# Design review: a minibinder for a dTDP-sugar N-acetyltransferase

The target was dTDP-3-amino-3,6-dideoxy-alpha-D-galactopyranose 3-N-acetyltransferase, an enzyme that acetylates a nucleotide-linked amino sugar. The binding site ran across several strands and their adjoining loops. The strands contributed mainly threonine and aliphatic side chains, while the loops added aromatic rings, prolines and polar or charged groups.

Target sequence, which may cover only one domain: MSEKKESSVINFISPKATIGKNVKIWHFAYVGDNTVVGNDVMIGSLTHVDYNVKIGNNCRIEGSVYIPPLTEIGNDVFIGPGTTFTNDPYPMSKRMIGVIVEDGAIIGGRSIIKAGVTIGKNSVIAMASVVTKDIPPDVVVMGHPARIKYSRSEYDVKKTNWDV

Starting binder sequence: GRLEELMARIMSLQAQIQAVINEQIALAYIFEEDNYTDEDEARFEELLAEQGSLQAQLDSAARQYFEQYEWEENN

Co-folded model of the target and the binder:
């Protein structure tokens, strides 16, 4: 529990949040009530993590990301800067539903992830994608709307051939 | 002072970015129906570019804020 009242804090971390070990939360970030953050997590500048969010271990959440209530993020997840998760499936809705991001997922920057979507294990969301449907595990998607382009393993093979 | 001015700029930029994102979200629902126009695509691309520009400005303002804050702590 934070008992220090010194004026060096430039972010907000709710005293009702649970923060693990080796967590770095940069300036102007927000972490809301009852949110649980695991170990070895980085939360970038200006990122907003709302109330009742779960974030696993070994995650890197870049700056200016919006993570709404009820979202669950697994272990080993990367979220690129400027990505926004929405907090209702339709504008002006009175009901909120979170996003589920499964272990090992990579979400490129400036993407939009619709509320209620599950981002499958080890999937890759390319930069600037708009995801409106569940993403199966082990695929690469891109575009607006995002569409499956490759399997993760096919992507790895293409990258290897390109790197020569 | 300088910190207050920088904070006001940070808040203004955040509001502008939120407005851009809200419009992108509205377009995202239109794209989901797979019945969108070339104008919708062009608008999304404009918003994406505007978001990028505003984000760069916000990152710069936030960096200036914490640099100024640290300077005042040491002087």
């Amino acid at each position: 529990m934070s008992e220090k009242k010194e004026s060096s804090v430039i972010n907000f971390i709710s005293p009702k949040a649970t923060i693990g070990k080796n967590v770095k939360i940069w300036h102007f970030a927000y972490v809301g009530d009852n949110t649980v953050v695991g170990n070895d997590v980085m939360i970038g500048s200006l990122t907003h993590v709302d109330y009742n969010v779960k974030i696993g271990n070994n995650c890197r959440i870049e700056g200016s990301v919006y993570i709404p209530p009820l979202t669950e993020i697994g272990n080993d997840v990367f979220i690129g800067p400027g990505t926004t998760f929405t907090n209702d499936p339709y504008p002006m809705s009175k009901r909120m539903i979170g996003v589920i991001v499964e272990d090992g997922a990579i979400i490129g920057g400036r993407s939009i992830i619709k509320a209620g979507v599950t981002i499958g294990k080890n999937s890759v969301i390319a930069m600037a994608s708009v995801v409106t449907k569940d993403i199966p595990p082990d695929v690469v998607v891109m575009g607006h709307p995002a569409r499956i382009k490759y399997s993760r393993s096919e992507y790895d093979v293409k990258k290897t051939n390109w790197d020569v | 002072g300088r910190l207050e001015e920088l904070m006001a700029r940070i808040m203004s930029l955040q509001a502008q970015i939120q407005a851009v994102i809200n419009e992108q979200i509205a377009l995202a629902y239109i794209f989901e129906e797979d019945n969108y126009t070339d104008e919708d695509e062009a608008r999304f691309e404009e918003l994406l570019a505007e978001q990028g520009s505003l984000q760069a400005q916000l990152d710069s303002a936030a960096r200036q804020y914490f640099e100024q804050y640290e300077w005042e702590e040491n002087n």

The 75-residue binder faced the site with two helices joined by a short loop. All structures and binding outcomes described here were predicted by computation, and none was measured. Each variant made one swap in the incumbent, the best design up to that point, and was judged against it.

## Helix 2 near target F28

Assuming the binder acquired A62K, the complex was predicted to be about as stable as before. On helix 2, the binder's A62 had rested against target F28, whereas lysine hydrogen-bonded to target S45 instead. Elsewhere, binder I10 lost target F28, binder Y65 lost target I10, and binder Q51 lost its hydrogen bond to the backbone of target G82. The new bond may have offset these losses, and the starting design remained the incumbent.

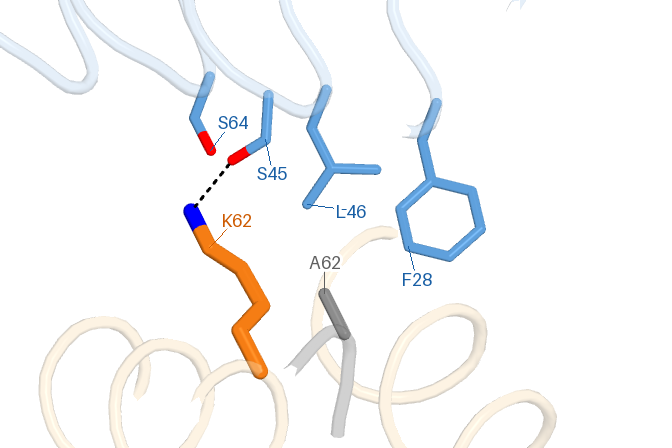
The A62K swap, with the old side chain in gray, the new one in orange, and target F28, S45, L46 and S64 in blue. Dashes in these pictures mark polar contacts in a single prediction; the text counts only contacts that most of the models share.

For the A62I variant, the modelled interface bound much as before. Isoleucine kept the contact with target F28 and also reached H27 and L46, while binder Y36 picked up target P145. The position evidently had room for a larger hydrophobic group, but the added packing brought no clear benefit, so alanine stayed.

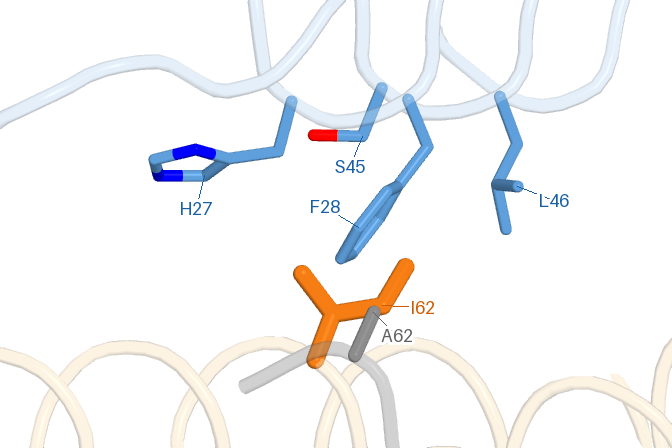
A62I beside target H27, F28, S45 and L46.

Variant Y65M left predicted affinity about level. Tyrosine at this helix 2 position had lain against target I10 and F28, and methionine kept only F28. Binder M7 and I10 also lost touch with target F28. A flexible nonpolar chain seemed an adequate substitute for the ring, but the swap was not kept.

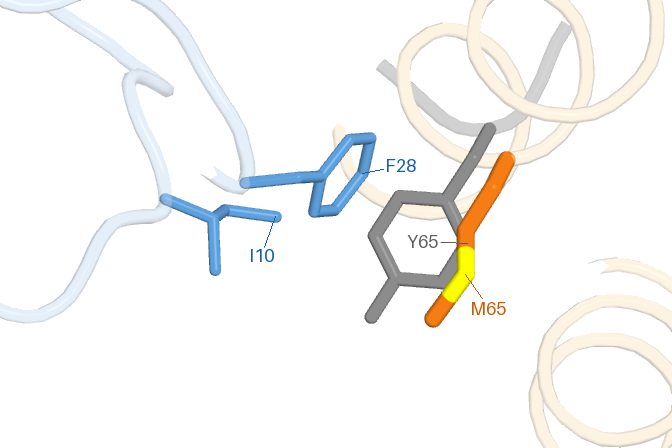
Y65M beside target I10 and F28.

## Helix 2 along target H144 and R110

The predicted binding verdict on E41N was a large improvement. Glutamate, early in helix 2, had only grazed target H144, whereas asparagine both hydrogen-bonded to it and packed against it. Nearby, binder F31 gained target V130, binder Y36 gained target P145, and binder E45 added packing on target H144. The shorter, neutral amide probably let this whole region seat more closely. The variant became the incumbent.

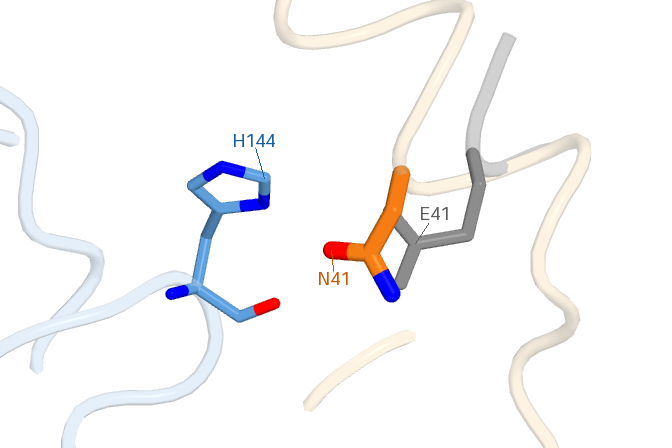
E41N next to target H144.

With G52Q in the binder, the complex was expected to be about equally stable. Glycine in the middle of helix 2 had made only glancing contact with target R110, and glutamine did no more despite its length and hydrogen-bonding groups. Glycine was retained.

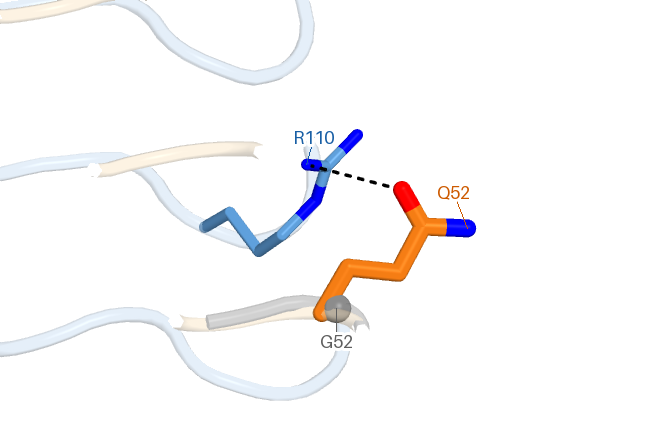
G52Q next to target R110.

## The end of helix 1 and the connecting loop

For the Y29A variant, the interface was predicted to bind far worse. The helix 1 tyrosine had hydrogen-bonded to the backbone of target D88 and lain against target P89, P91 and K114. Alanine made no lasting contact. Tyrosine likely suited this proline-rich loop because it offers both a flat packing surface and a hydroxyl, although the swap did not separate those roles. Y29 stayed.

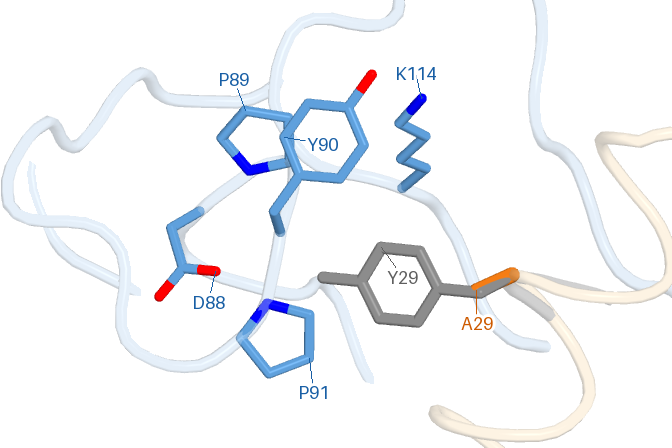
Y29A with target D88, P89, Y90, P91 and K114.

Variant A28M brought a gain in predicted affinity. Alanine on helix 1 had scarcely reached target I112, V130 and T132, while methionine settled against target T86, K114, V130 and T132. Binder Y29 gave up its contact with target K114. The long, flexible side chain appeared to fill a space lined by methyl groups and the aliphatic stem of the lysine. The incumbent now carried E41N+A28M.

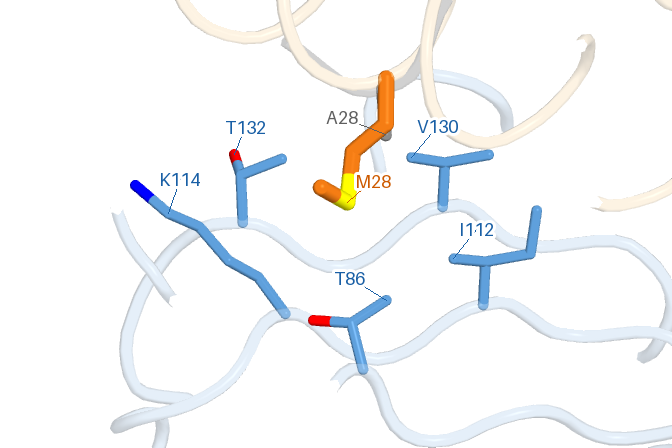
A28M among target T86, I112, K114, V130 and T132.

The verdict on M28T was that predicted binding worsened sharply. Threonine touched target I112 and V130 but gave up methionine's contacts with T86, K114 and T132. Binder Y29 regained target K114, which was not enough to compensate. A short, branched, partly polar side chain presumably could not span the same space, and methionine was kept.

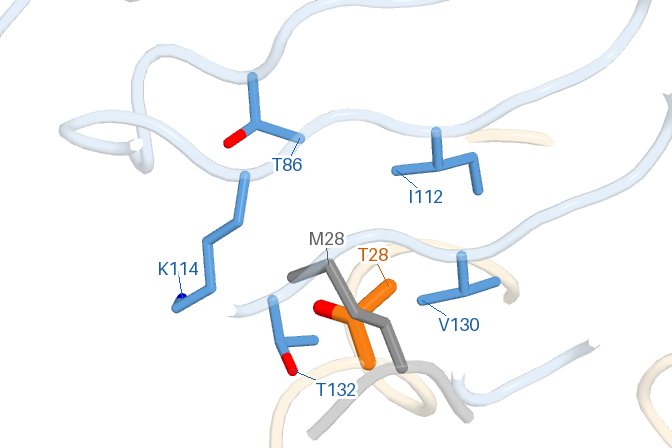
M28T among target T86, I112, K114, V130 and T132.

Assuming the binder took on D34N, the computed stability of the complex hardly changed. Aspartate in the connecting loop had formed a salt bridge with target R147, which the neutral asparagine merely brushed. That ion pair seemed to contribute little, as is common when water competes for both charges. The swap was set aside.

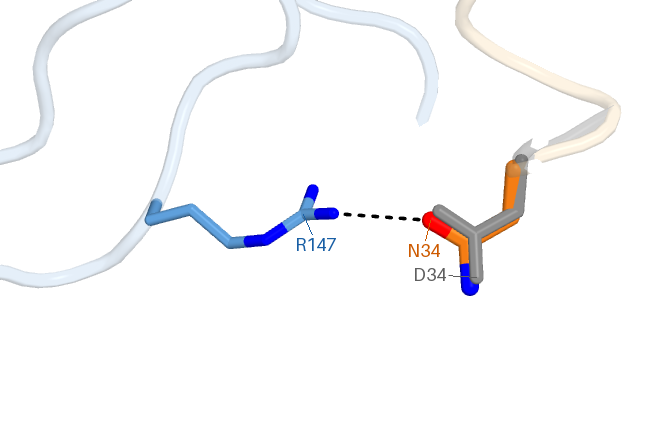
D34N next to target R147.

For the F31R variant, the modelled interface bound much more weakly. Phenylalanine near the end of helix 1 had nestled against target V130, H144 and P145, and arginine retained only P145. Binder Y36 also lost its packing on target P145 and a hydrogen bond to target R147, and binder N41 stopped packing on target H144. A flexible, charged chain was probably a poor replacement for a ring that supported this cluster, so F31 remained.

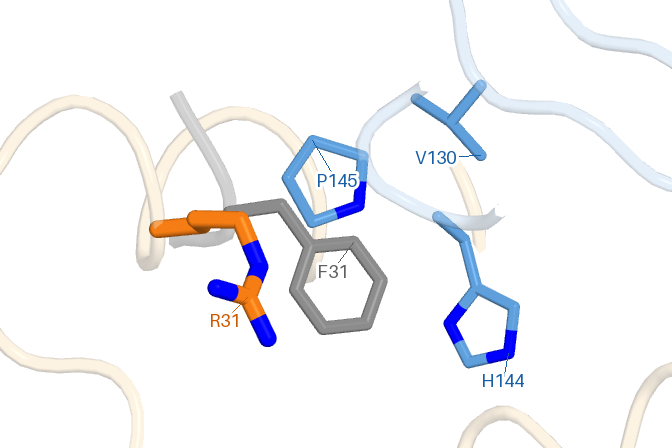
F31R with target V130, H144 and P145.

## The binder's C-terminal end

Variant F66V raised predicted affinity. Both phenylalanine and valine, late in helix 2, leaned on target H27, and no contact changed elsewhere. The smaller residue may have been easier to accommodate, but the contacts did not explain the gain. The swap was carried forward, making the incumbent E41N+A28M+F66V.

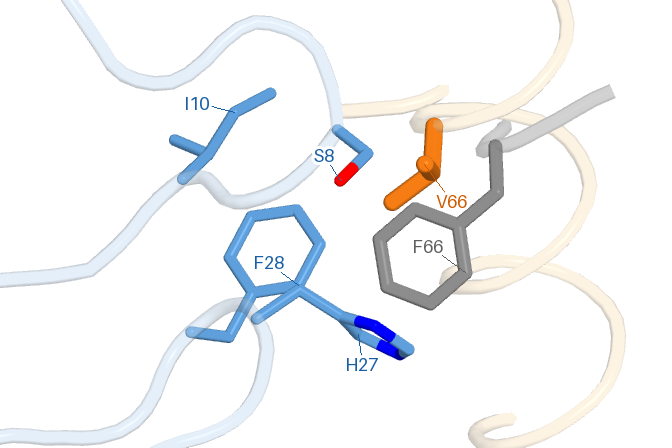
F66V with target S8, I10, H27 and F28.

The verdict on E73Q was that predicted binding held steady. Neither glutamate nor glutamine kept up any contact with the target from the tip of helix 2. Removing a charge so far from the interface apparently mattered little, and the incumbent stood.

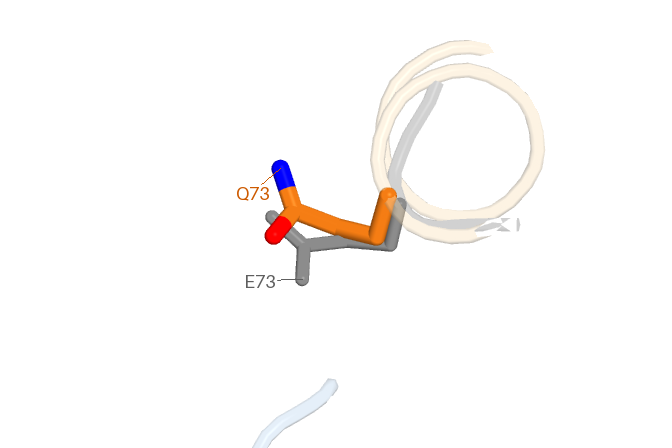
E73Q, with no target residue close enough to be drawn.

## Helix 1 beside target K114

With E32A in the binder, the complex was predicted to remain about as stable. Glutamate had packed against target K114 and T132 and formed a salt bridge with the lysine. Alanine kept both packing contacts without the bridge, while binder M28 lost target T132. As at binder position 34, the ion pair looked dispensable, but removing it offered no advantage and E32 stayed.

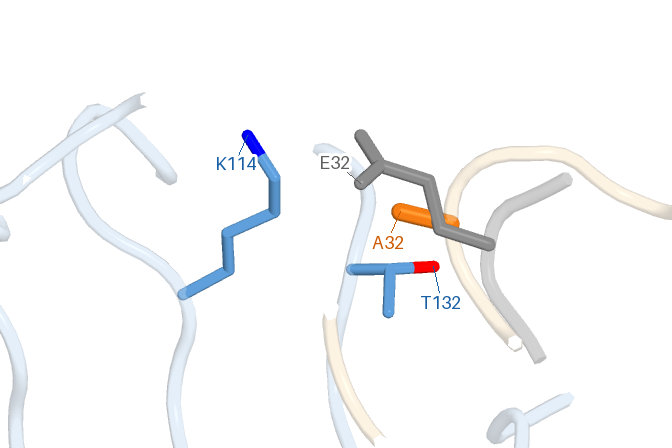
E32A beside target K114 and T132.

## Helix 2 against the target's N-terminal region

For the Y65I variant, the interface was predicted to bind worse. Isoleucine kept target F28 but lost tyrosine's contact with target I10. Methionine had lost that same contact without penalty, albeit in an earlier incumbent, so this alone did not explain the result. Isoleucine's branching close to the backbone may have suited the helix or the local packing less well. Tyrosine was retained.

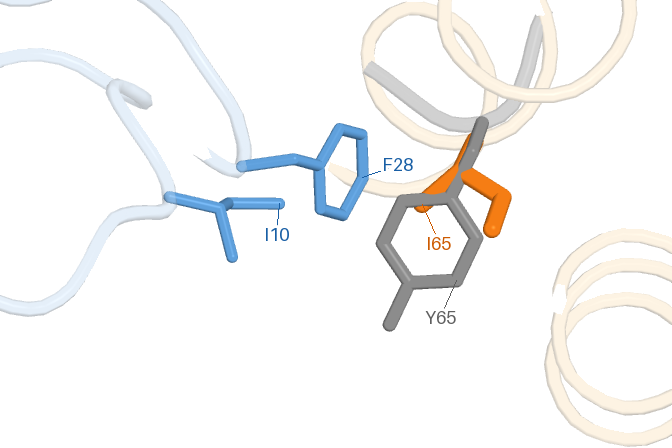
Y65I beside target I10 and F28.

Variant L58I came out roughly even in predicted affinity. Leucine and isoleucine both met target L46 from helix 2, and binder Y69 gained a contact with target V9. This hydrophobic spot seemed indifferent to where the side chain branched, and leucine stayed.

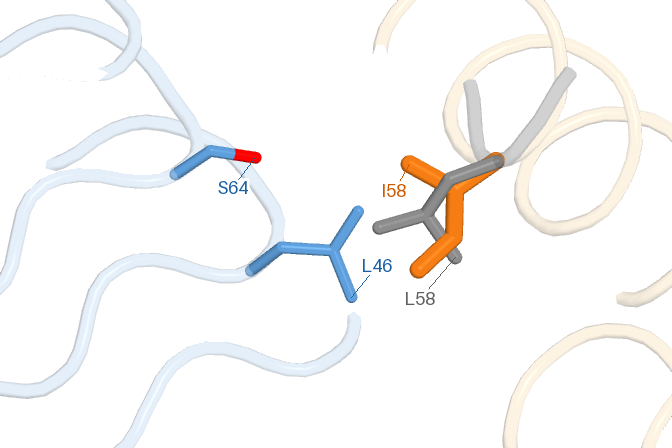
L58I with target L46 and S64.

The predicted binding verdict on E70T was no real change. Glutamate near the end of helix 2 had skimmed target S7 and S8, and threonine came only marginally within reach of target E6. Neither engaged the target firmly, which probably explained the tie. The swap was not adopted.

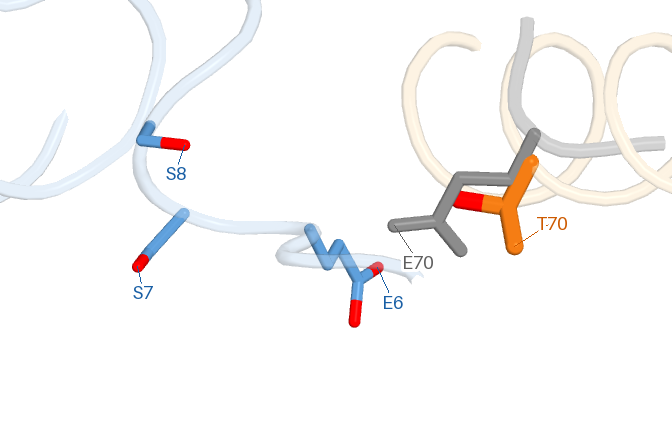
E70T near target E6, S7 and S8.

## Around target V130 and P145

Assuming the binder acquired M28E, the complex was predicted to be far less stable. Glutamate still reached target K114, V130 and T132 but lost T86. Binder F31 also lost target V130 and binder E45 stopped packing on target H144, while binder E70 gained target S7. Partly burying a carboxylate likely carried a heavy cost in lost hydration, and no salt bridge with target K114 appeared to repay it. Methionine kept its place.

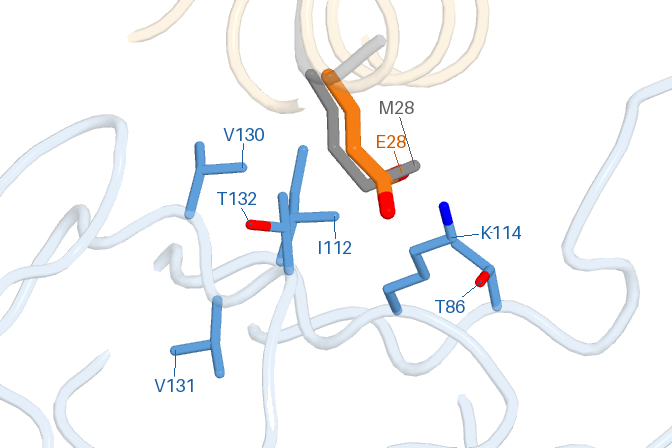
M28E among target T86, I112, K114, V130, V131 and T132.

For the Y36E variant, the modelled interface bound about the same. The loop tyrosine had rested on target P145 and hydrogen-bonded to target R147, whereas glutamate only grazed target H144 and P145. Binder E45 lost its packing on target H144, but binder D34 recovered the salt bridge with target R147, which this incumbent lacked. The loop may simply have traded one interaction for another, and the incumbent was unchanged.

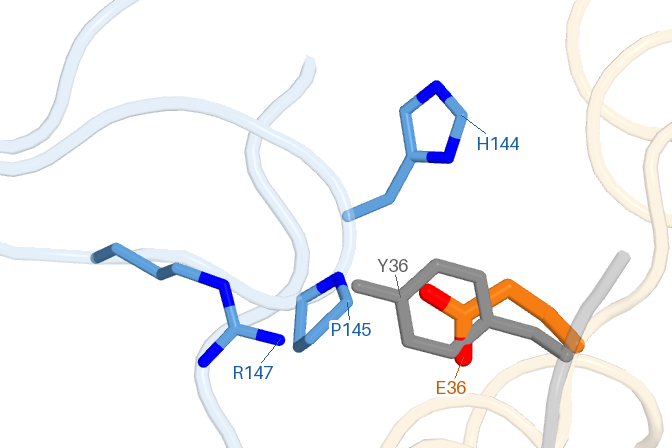
Y36E with target H144, P145 and R147.

## The interface as a whole

The best design was E41N+A28M+F66V. It was predicted to bind far better than the starting design, and its interface was modelled with confidence.

Final binder sequence: GRLEELMARIMSLQAQIQAVINEQIALMYIFEEDNYTDEDNARFEELLAEQGSLQAQLDSAARQYVEQYEWEENN

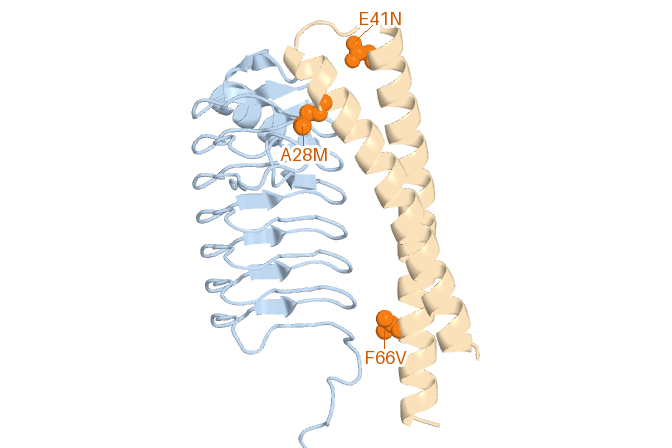
The whole final complex, with the target in pale blue, the binder in pale orange, and the side chains that differ from the start as orange spheres.

The predictions favored close packing around the end of helix 1 and the start of helix 2, where all the large effects arose. They favored a long, uncharged hydrophobe such as methionine at binder position 28, reaching target T86, K114, V130 and T132. They also preferred tyrosine at 29 against the target loop from D88 to P91, phenylalanine at 31 against target V130, H144 and P145, and a short neutral amide at 41 to bond with target H144.

Farther along helix 2, the predictions preferred valine to phenylalanine at binder position 66, and accepted tyrosine or methionine at 65 over target F28. The swaps tried at binder positions 32, 34, 36, 52, 58, 62, 70 and 73 made little difference individually, so neither an extra contact nor a salt bridge was a reliable sign of better predicted binding. Other contacts, including those of binder F44, L48, Q51 and Q55, were never tested by a swap.

The choices to avoid, on these predictions, were a short or acidic side chain at binder position 28, truncation of Y29, arginine at 31, a return to glutamate at 41, and isoleucine at 65.